The target was a thiol-disulfide isomerase or thioredoxin from Methylomagnum ishizawai.

Target sequence: MKIKLGLWLAVAWVAVLAWRGFAGGVSPEVVFMSLQGERIRLGDLRGHPVLVSFWASDCRACVEEMPALAALHREYAGRGFKLVAVAMRYDVPNHVVELSRAARLPYVVALDPLGEIAAAFGEVELVPNHFLLDPQGRVVLHKLGRVSAEELSPLIEPMLGEN

Starting minibinder: SEEERLEADKKRFVSELKSIKERNKGNPEKAKAAMREFFDFYMIVKRFYLKSPEEQKKVDKLEKLVKKELEKFLKALD

Predicted structure:
């Protein structure tokens, strides 16, 4: 009885660890092209928590969460947090530029004109769509729909450096 | 209803101010600056989609409500 219980506890732990591994699937290797023409390899962001957010300028829910995302970025960027907002392929580049400028977005805004980034992240079609990556590039949160600072901060905080 | 939407928008705004306050514990000047920046961007976003005078009136009403909440948070940090 006690030996079998020990084996079942070990199996349960392996199952929990395996389940966590499935939930935290490995992010793809992509290159973001910022509105300023800067190339940013996702692999070069290793060592930092990264939020990859898919959005569109005609998506009211996406745009309405931007102030909260900007606030998070301003608070956490000095401690290593990275945020890359990927505009969907169907978006109009001039609208993306105008909104980014008007809102003075403090984080990277990238275009995805061939849809390659959206495809690499599992054929992203609906927005807002968020992938929080840990410093090893593993997806620790994938959410279709709005996110809040209250939801993201507890996940981001443990992954940040000191002051 | 319009009143329910305004209340939901106000609650979201307040929730974000609480989050800013928590993230900036021990630095009230930084918290206040972040809250003012959040309010400014919040209103830019809300006005980005305006199409009609009716929508303008709704956003103007929302601005008064959320600015009142902002002033409460700023005063509490003084």
């Amino acid at each position: 009885m006690k030996i079998k219980l020990g084996l079942w506890l070990a199996v349960a732990w392996v199952a929990v660890l395996a389940w966590r591994g499935f939930a935290g699937g490995v992010s793809p290797e992509v290159v973001f092209m910022s509105l300023q023409g800067e190339r940013i390899r996702l692999g070069d962001l290793r060592g930092h928590p990264v939020l990859v957010s898919f959005w569109a300028s005609d998506c009211r829910a996406c745009v309405e969460e931007m102030p909260a995302l900007a606030a998070l970025h301003r608070e956490y960027a000095g401690r290593g947090f990275k945020l890359v907002a990927v505009a969907m392929r169907y978006d109009v580049p001039n609208h993306v530029v105008e909104l980014s400028r008007a809102a003075r977005l403090p984080y990277v805004v990238a275009l995805d004109p061939l849809g390659e980034i959206a495809a690499a992240f599992g054929e992203v079609e609906l927005v807002p769509n968020h992938f929080l990556l840990d410093p090893q590039g593993r997806v620790v949160l994938h959410k279709l729909g709005r996110v809040s600072a209250e939801e993201l901060s507890p996940l981001i905080e443990p992954m940040l450096g000191e002051n | 209803s319009e009143e329910e939407r305004l209340e939901a928008d106000k609650k979201r705004f307040v929730s974000e101010l609480k989050s800013i306050k928590e993230r900036n514990k021990g630095n009230p000047e930084k918290a206040k600056a972040a809250m003012r920046e959040f309010f400014d961007f919040y209103m830019i976003v809300k006005r980005f989609y305006l199409k009609s005078p009716e929508e303008q009136k709704k956003v103007d009403k929302l601005e008064k409500l959320v600015k009142k909440e902002l002033e409460k948070f700023l005063k509490a940090l003084d």

All structures here were modelled, so every effect on binding is a prediction rather than a measurement.

## Mutant 1: E16D and F38L

In the starting binder, Glu16 on helix 1 rested against target Ala68, and Phe38 on helix 2 covered Pro67 and Ala68. The mutant with E16D and F38L came out behind in the prediction and had no reliable pose. Both smaller side chains may have fallen short of that patch, though their effects could not be separated.

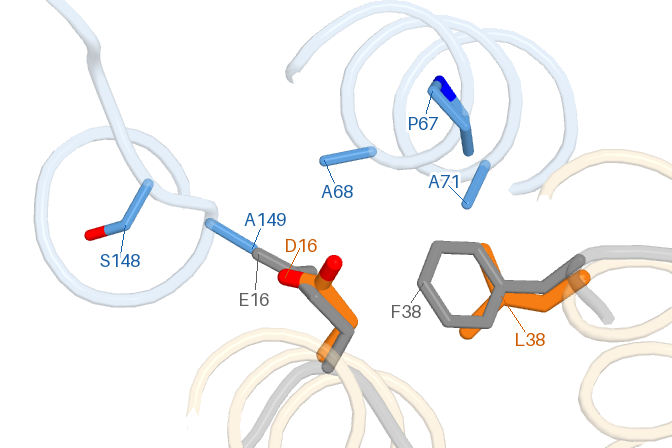
F38L and E16D near target Pro67, Ala68 and Ala149, with old side chains gray, new ones orange and target residues blue. Dashes in these pictures mark polar contacts in a single prediction; the description keeps to bonds found in a majority of the models.

## Mutant 2: F38M

F38M alone replaced the binder's ring over target Pro67 and Ala68. The modelled interface deteriorated, and the binder could not be placed with confidence. Methionine is hydrophobic too, so the patch probably preferred a broad, rigid ring to a flexible chain.

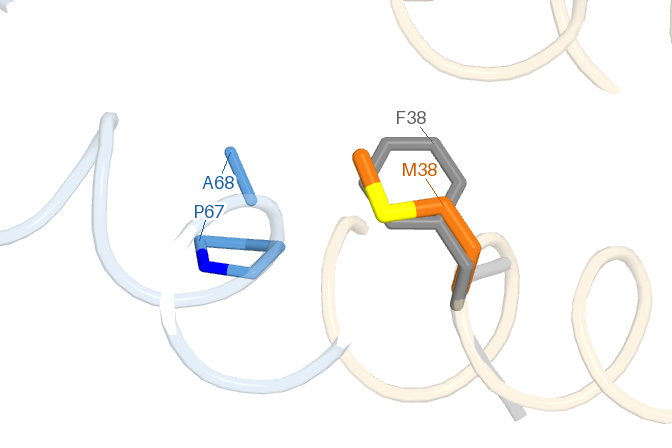
F38M beside target Pro67 and Ala68.

## Mutant 3: R23K and I44K

Binder Arg23 lay against target Leu72 and Tyr76, while Ile44 only grazed Ala102 and Ala103. Together, R23K and I44K were predicted to diminish binding. No dependable pose emerged. Lysine lacks arginine's flat guanidinium group, and at position 44 it would bring a charge beside two alanines; either could have mattered.

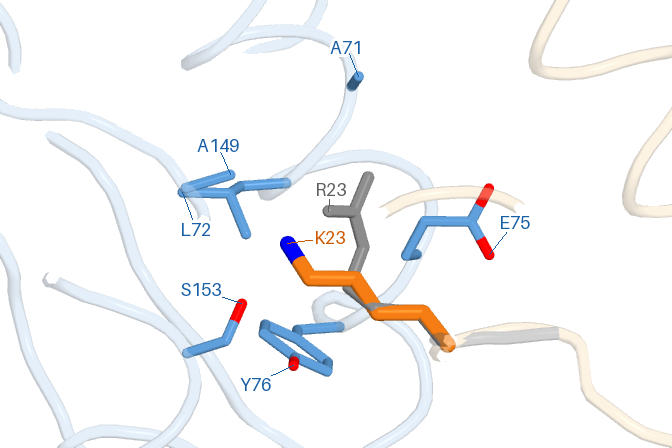
R23K overlaid on the earlier design's pose, near target Leu72, Glu75 and Tyr76.

## Mutant 4: I44A and E69Y

I44A trimmed the binder side chain that brushed target Ala102 and Ala103, and E69Y replaced a helix 3 glutamate with no lasting target contact. This mutant came out far ahead in the prediction and became the running best.

Ala44 settled against Ala103, while Tyr69 formed no stable contact. Elsewhere, binder Arg12 took over from Lys46 in a salt bridge with target Glu64, Ser19 met Glu150, Phe38 reached Ala71, and Val45 left Val63. The binder seemed to have shifted a little, but the contacts did not reveal which swap drove the gain.

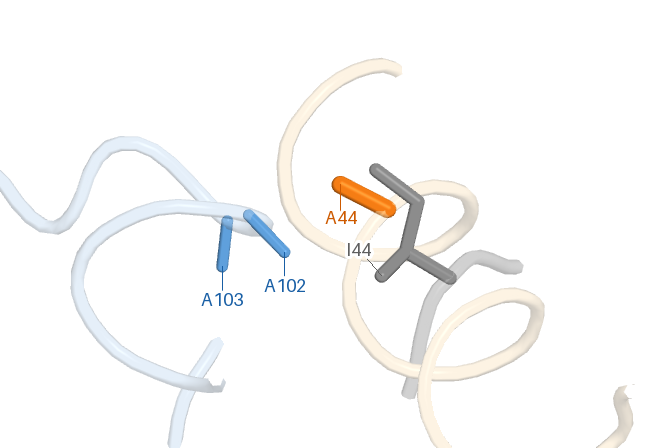
I44A beside target Ala102 and Ala103.

## Mutant 5: R12E

Binder Arg12 now paired with target Glu64 but also sat near the like-charged Arg146. R12E reversed its charge, and the modelled interface deteriorated sharply, leaving the pose uncertain. Any attraction to Arg146 was probably outweighed by losing the salt bridge and facing Glu64 with another acid.

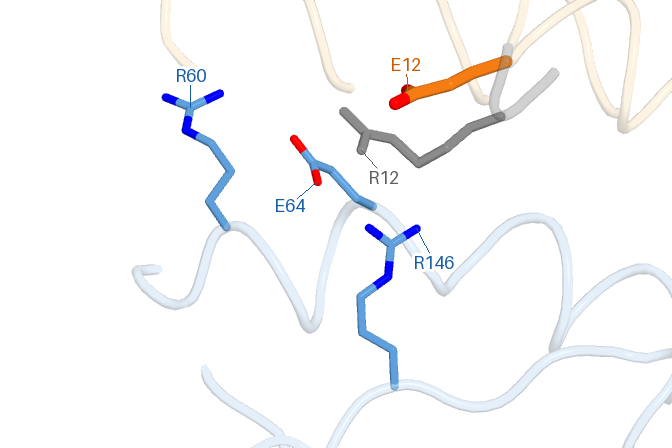
R12E among target Arg60, Glu64 and Arg146.

## Mutant 6: R23K and F48Q

In the running best, Arg23 touched target Leu72 and formed a salt bridge with Glu75, while Phe48 lay across Glu98, Leu99 and Ala102. R23K with F48Q was predicted to diminish binding greatly. The model found no convincing placement. Glutamine may have covered the nonpolar patch around Leu99 poorly, though Lys23 could also have contributed.

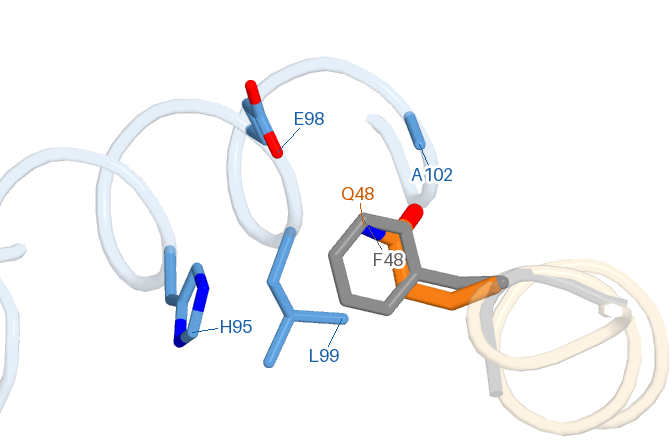
F48Q superimposed on the earlier design's pose, near target Glu98, Leu99 and Ala102.

## Mutant 7: S19Y and R23M

S19Y enlarged the binder serine touching target Glu150, and R23M replaced the arginine on Leu72 and Glu75. The pair came out far behind in the prediction, without a trustworthy pose. Methionine could not keep the Glu75 salt bridge, and tyrosine may have been too bulky.

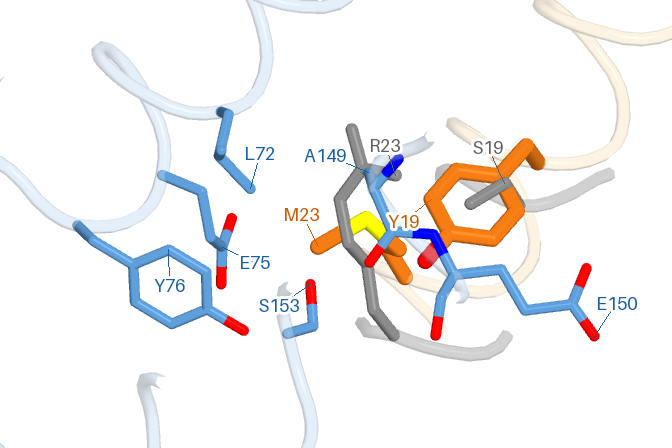
R23M and S19Y near target Leu72, Glu75 and Glu150.

## Mutant 8: R5A and Y49L

Binder Arg5 sat near the like-charged target Arg60. Tyr49 hydrogen-bonded to the backbone of Ser57 and leaned on Val63 and Leu99. With R5A and Y49L, the modelled interface deteriorated badly and no clear pose remained. Leucine cannot make that hydrogen bond, which may have cost more than any relief from charge repulsion.

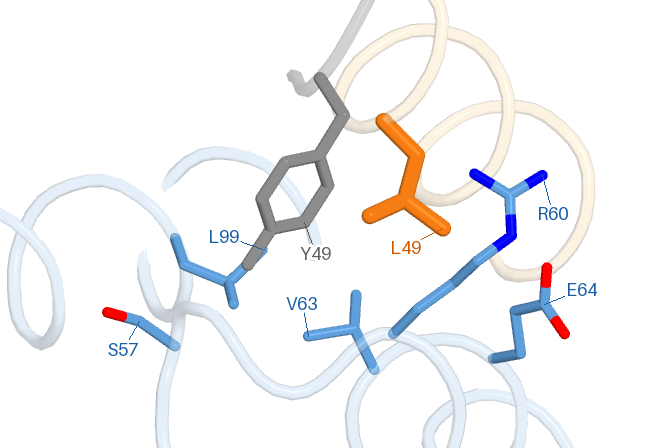
Y49L near target Ser57, Val63 and Leu99.

## Mutant 9: S19K and F48Y

S19K put a lysine where binder Ser19 met target Glu150, and F48Y added a hydroxyl to the ring on Glu98, Leu99 and Ala102. The prediction put this mutant far behind. Both swaps looked chemically reasonable, and with no reliable pose, the contacts offered no explanation.

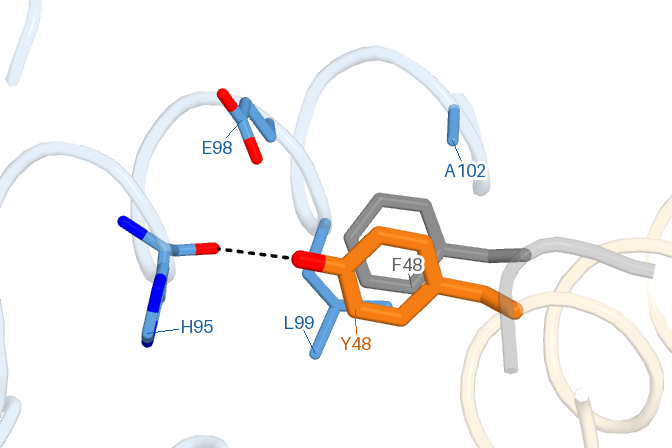
F48Y beside target Glu98, Leu99 and Ala102.

## Mutant 10: F41M and A44I

Binder Phe41 contacted target Pro67, Ala70, Ala71 and Pro106, and Ala44 touched Ala103. F41M came with A44I, which restored the original isoleucine. The modelled interface improved, making this the running best, with Tyr69 retained.

Met41 kept Pro67 and Ala70 and reached Ala103 and Leu105, while Ile44 stayed on Ala103. Binder Val45 regained Val63 and Lys46 reclaimed Glu64 from Arg12, while Ser19 drew back from Glu150 and Glu37 lost its packing on Arg74. Flexible methionine may have fitted this hydrophobic groove better, although neither swap was tested alone. Ala44 was evidently not needed to stay ahead of the start.

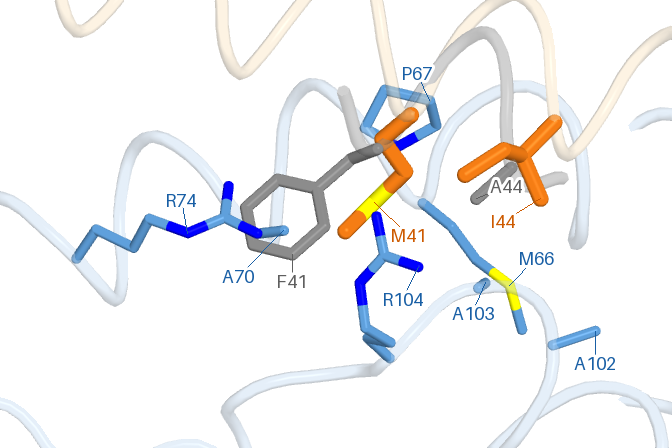
F41M and A44I near target Pro67, Ala70 and Ala103.

## Mutant 11: R23M and V45R

Binder Arg23 still engaged target Leu72 and Glu75, and Val45 sat on Val63 and Pro67. Combining R23M with V45R was predicted to diminish binding severely, and the binder's placement became unreliable. The likely costs were a lost salt bridge and a long, charged side chain in a tight nonpolar site.

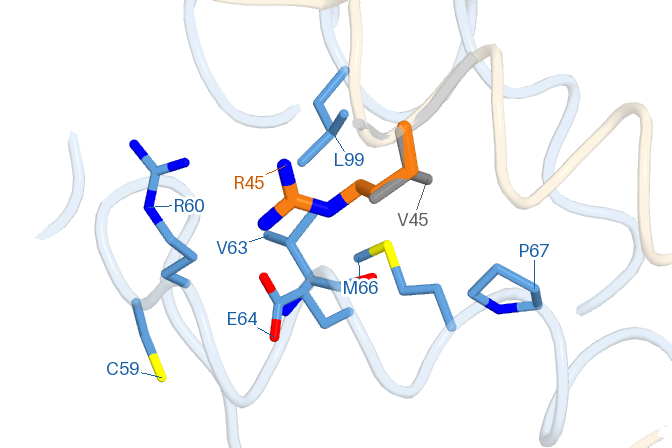
V45R laid onto the earlier design's pose, near target Val63, Glu64 and Pro67.

## Mutant 12: R12L and S19T

Binder Arg12 lay against target Arg146 despite their shared charge, and Ser19 just skimmed Ala149 and Glu150. The mutant carrying R12L and S19T fell far behind in the prediction.

Leu12 hardly reached Arg146, while Thr19 pressed on Ala149. Binder Arg23 lost Leu72 and Phe38 lost Ala68, suggesting that one or both swaps had nudged the binder off useful packing.

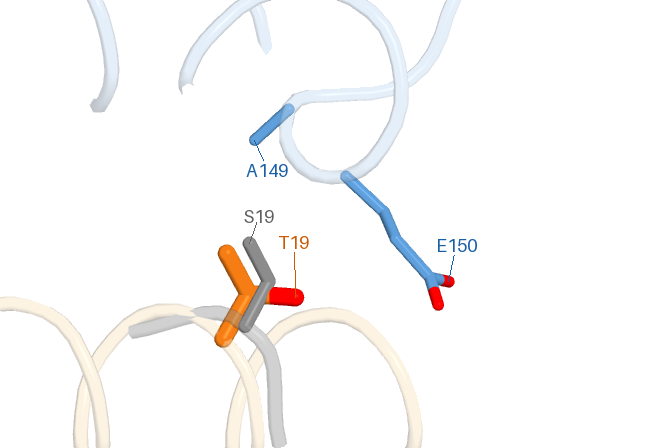
S19T beside target Ala149 and Glu150.

## Mutant 13: I44V and K46P

I44V shortened the binder residue on target Ala103, and K46P replaced the lysine paired with Glu64. The modelled interface deteriorated steeply.

Val44 still touched Ala103, but Pro46 held no contact and binder Val45 lost Pro67. Arg12 picked up Glu64 and Arg23 reached Tyr76. Proline was the likelier cause, since it removed a salt bridge and tends to distort helices.

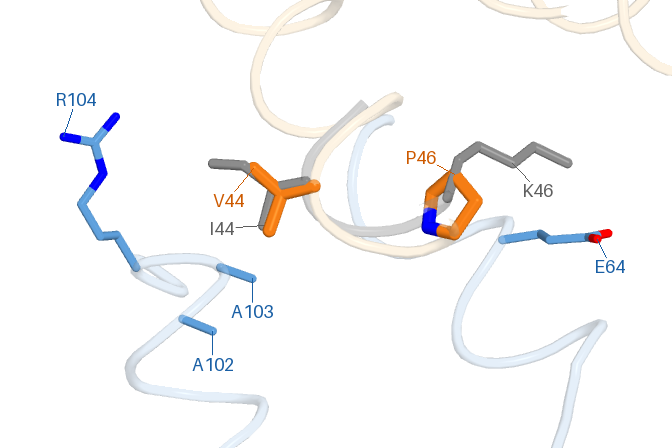
I44V and K46P near target Glu64, Ala102 and Ala103.

## Mutant 14: K46R

K46R alone changed the binder's salt-bridge partner for target Glu64. It was predicted to boost binding and became the running best.

Arg46 kept the salt bridge and also packed against Glu64, while binder Glu16 gained a hydrogen bond to the backbone of Ala149. Arginine's longer reach and broader charged group probably suited that glutamate better.

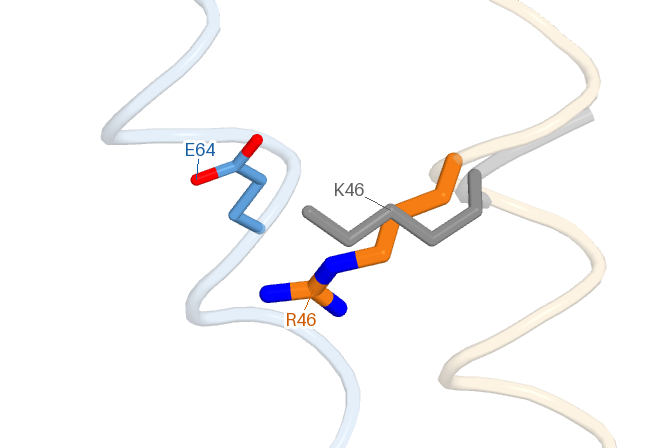
K46R beside target Glu64.

## Mutant 15: M41F and R46F

Binder Met41 nestled among target Pro67, Ala70, Ala103 and Leu105, and Arg46 paired with Glu64. With M41F and R46F, the design came out far behind in the prediction.

Phe41 touched Ala70, Arg74 and Ala103 but missed Pro67 and Leu105. Phe46 lay against Glu64 with no charge to pair with it. Binder Ile44 left Ala103, and the hydrogen bonds from Glu16 and Tyr49 to the target backbone disappeared. Since Phe41 had been tolerated earlier, position 46 was the stronger suspect.

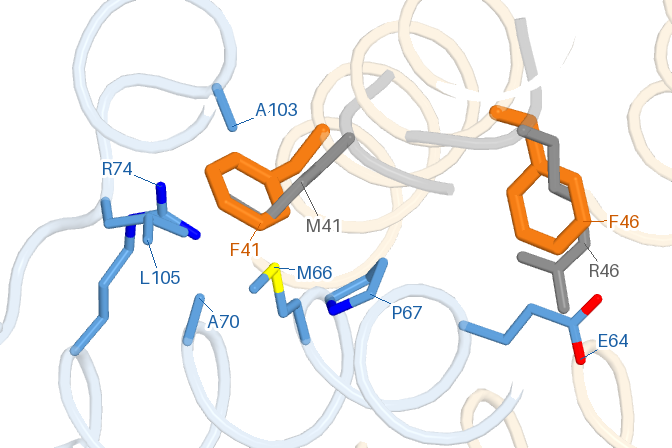
M41F and R46F near target Glu64, Pro67, Ala70 and Leu105.

## What the predictions favored

Mutant 14 was the best overall. It carried F41M, K46R and E69Y, had a confidently modelled interface, and came out far ahead of the start in the prediction.

Final sequence: SEEERLEADKKRFVSELKSIKERNKGNPEKAKAAMREFFDMYMIVRRFYLKSPEEQKKVDKLEKLVKKYLEKFLKALD

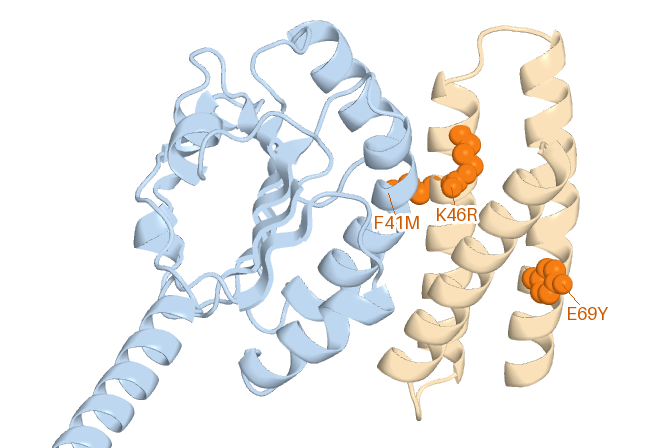
The final complex, with the target pale blue, the binder pale orange and side chains that differ from the start as orange spheres.

The predictions favored a hydrophobic face on binder helix 2: aromatic Phe38 on target Pro67 and Ala68, flexible Met41 reaching Leu105, aliphatic Ile44 on Ala103, compact Val45 on Val63 and Pro67, and Phe48 over Leu99. Tyr49 added a ring that could also hydrogen-bond to the Ser57 backbone. Tyr69 was carried along with no evident interface role.

Around that face, they favored complementary charges, with binder Arg46 on target Glu64, Arg23 on Glu75 and Glu37 on Arg74. Glu16 supplied a hydrogen bond to the Ala149 backbone.

The clearest things to avoid, each tested singly, were methionine at binder position 38 and glutamate at 12. Paired swaps argued more tentatively against charges at 44 or 45, proline or phenylalanine at 46, larger residues at 19, and replacing Arg23, Phe48 or Tyr49. No mutant that removed a like-charge pairing at Arg5 or Arg12 came out ahead in the prediction.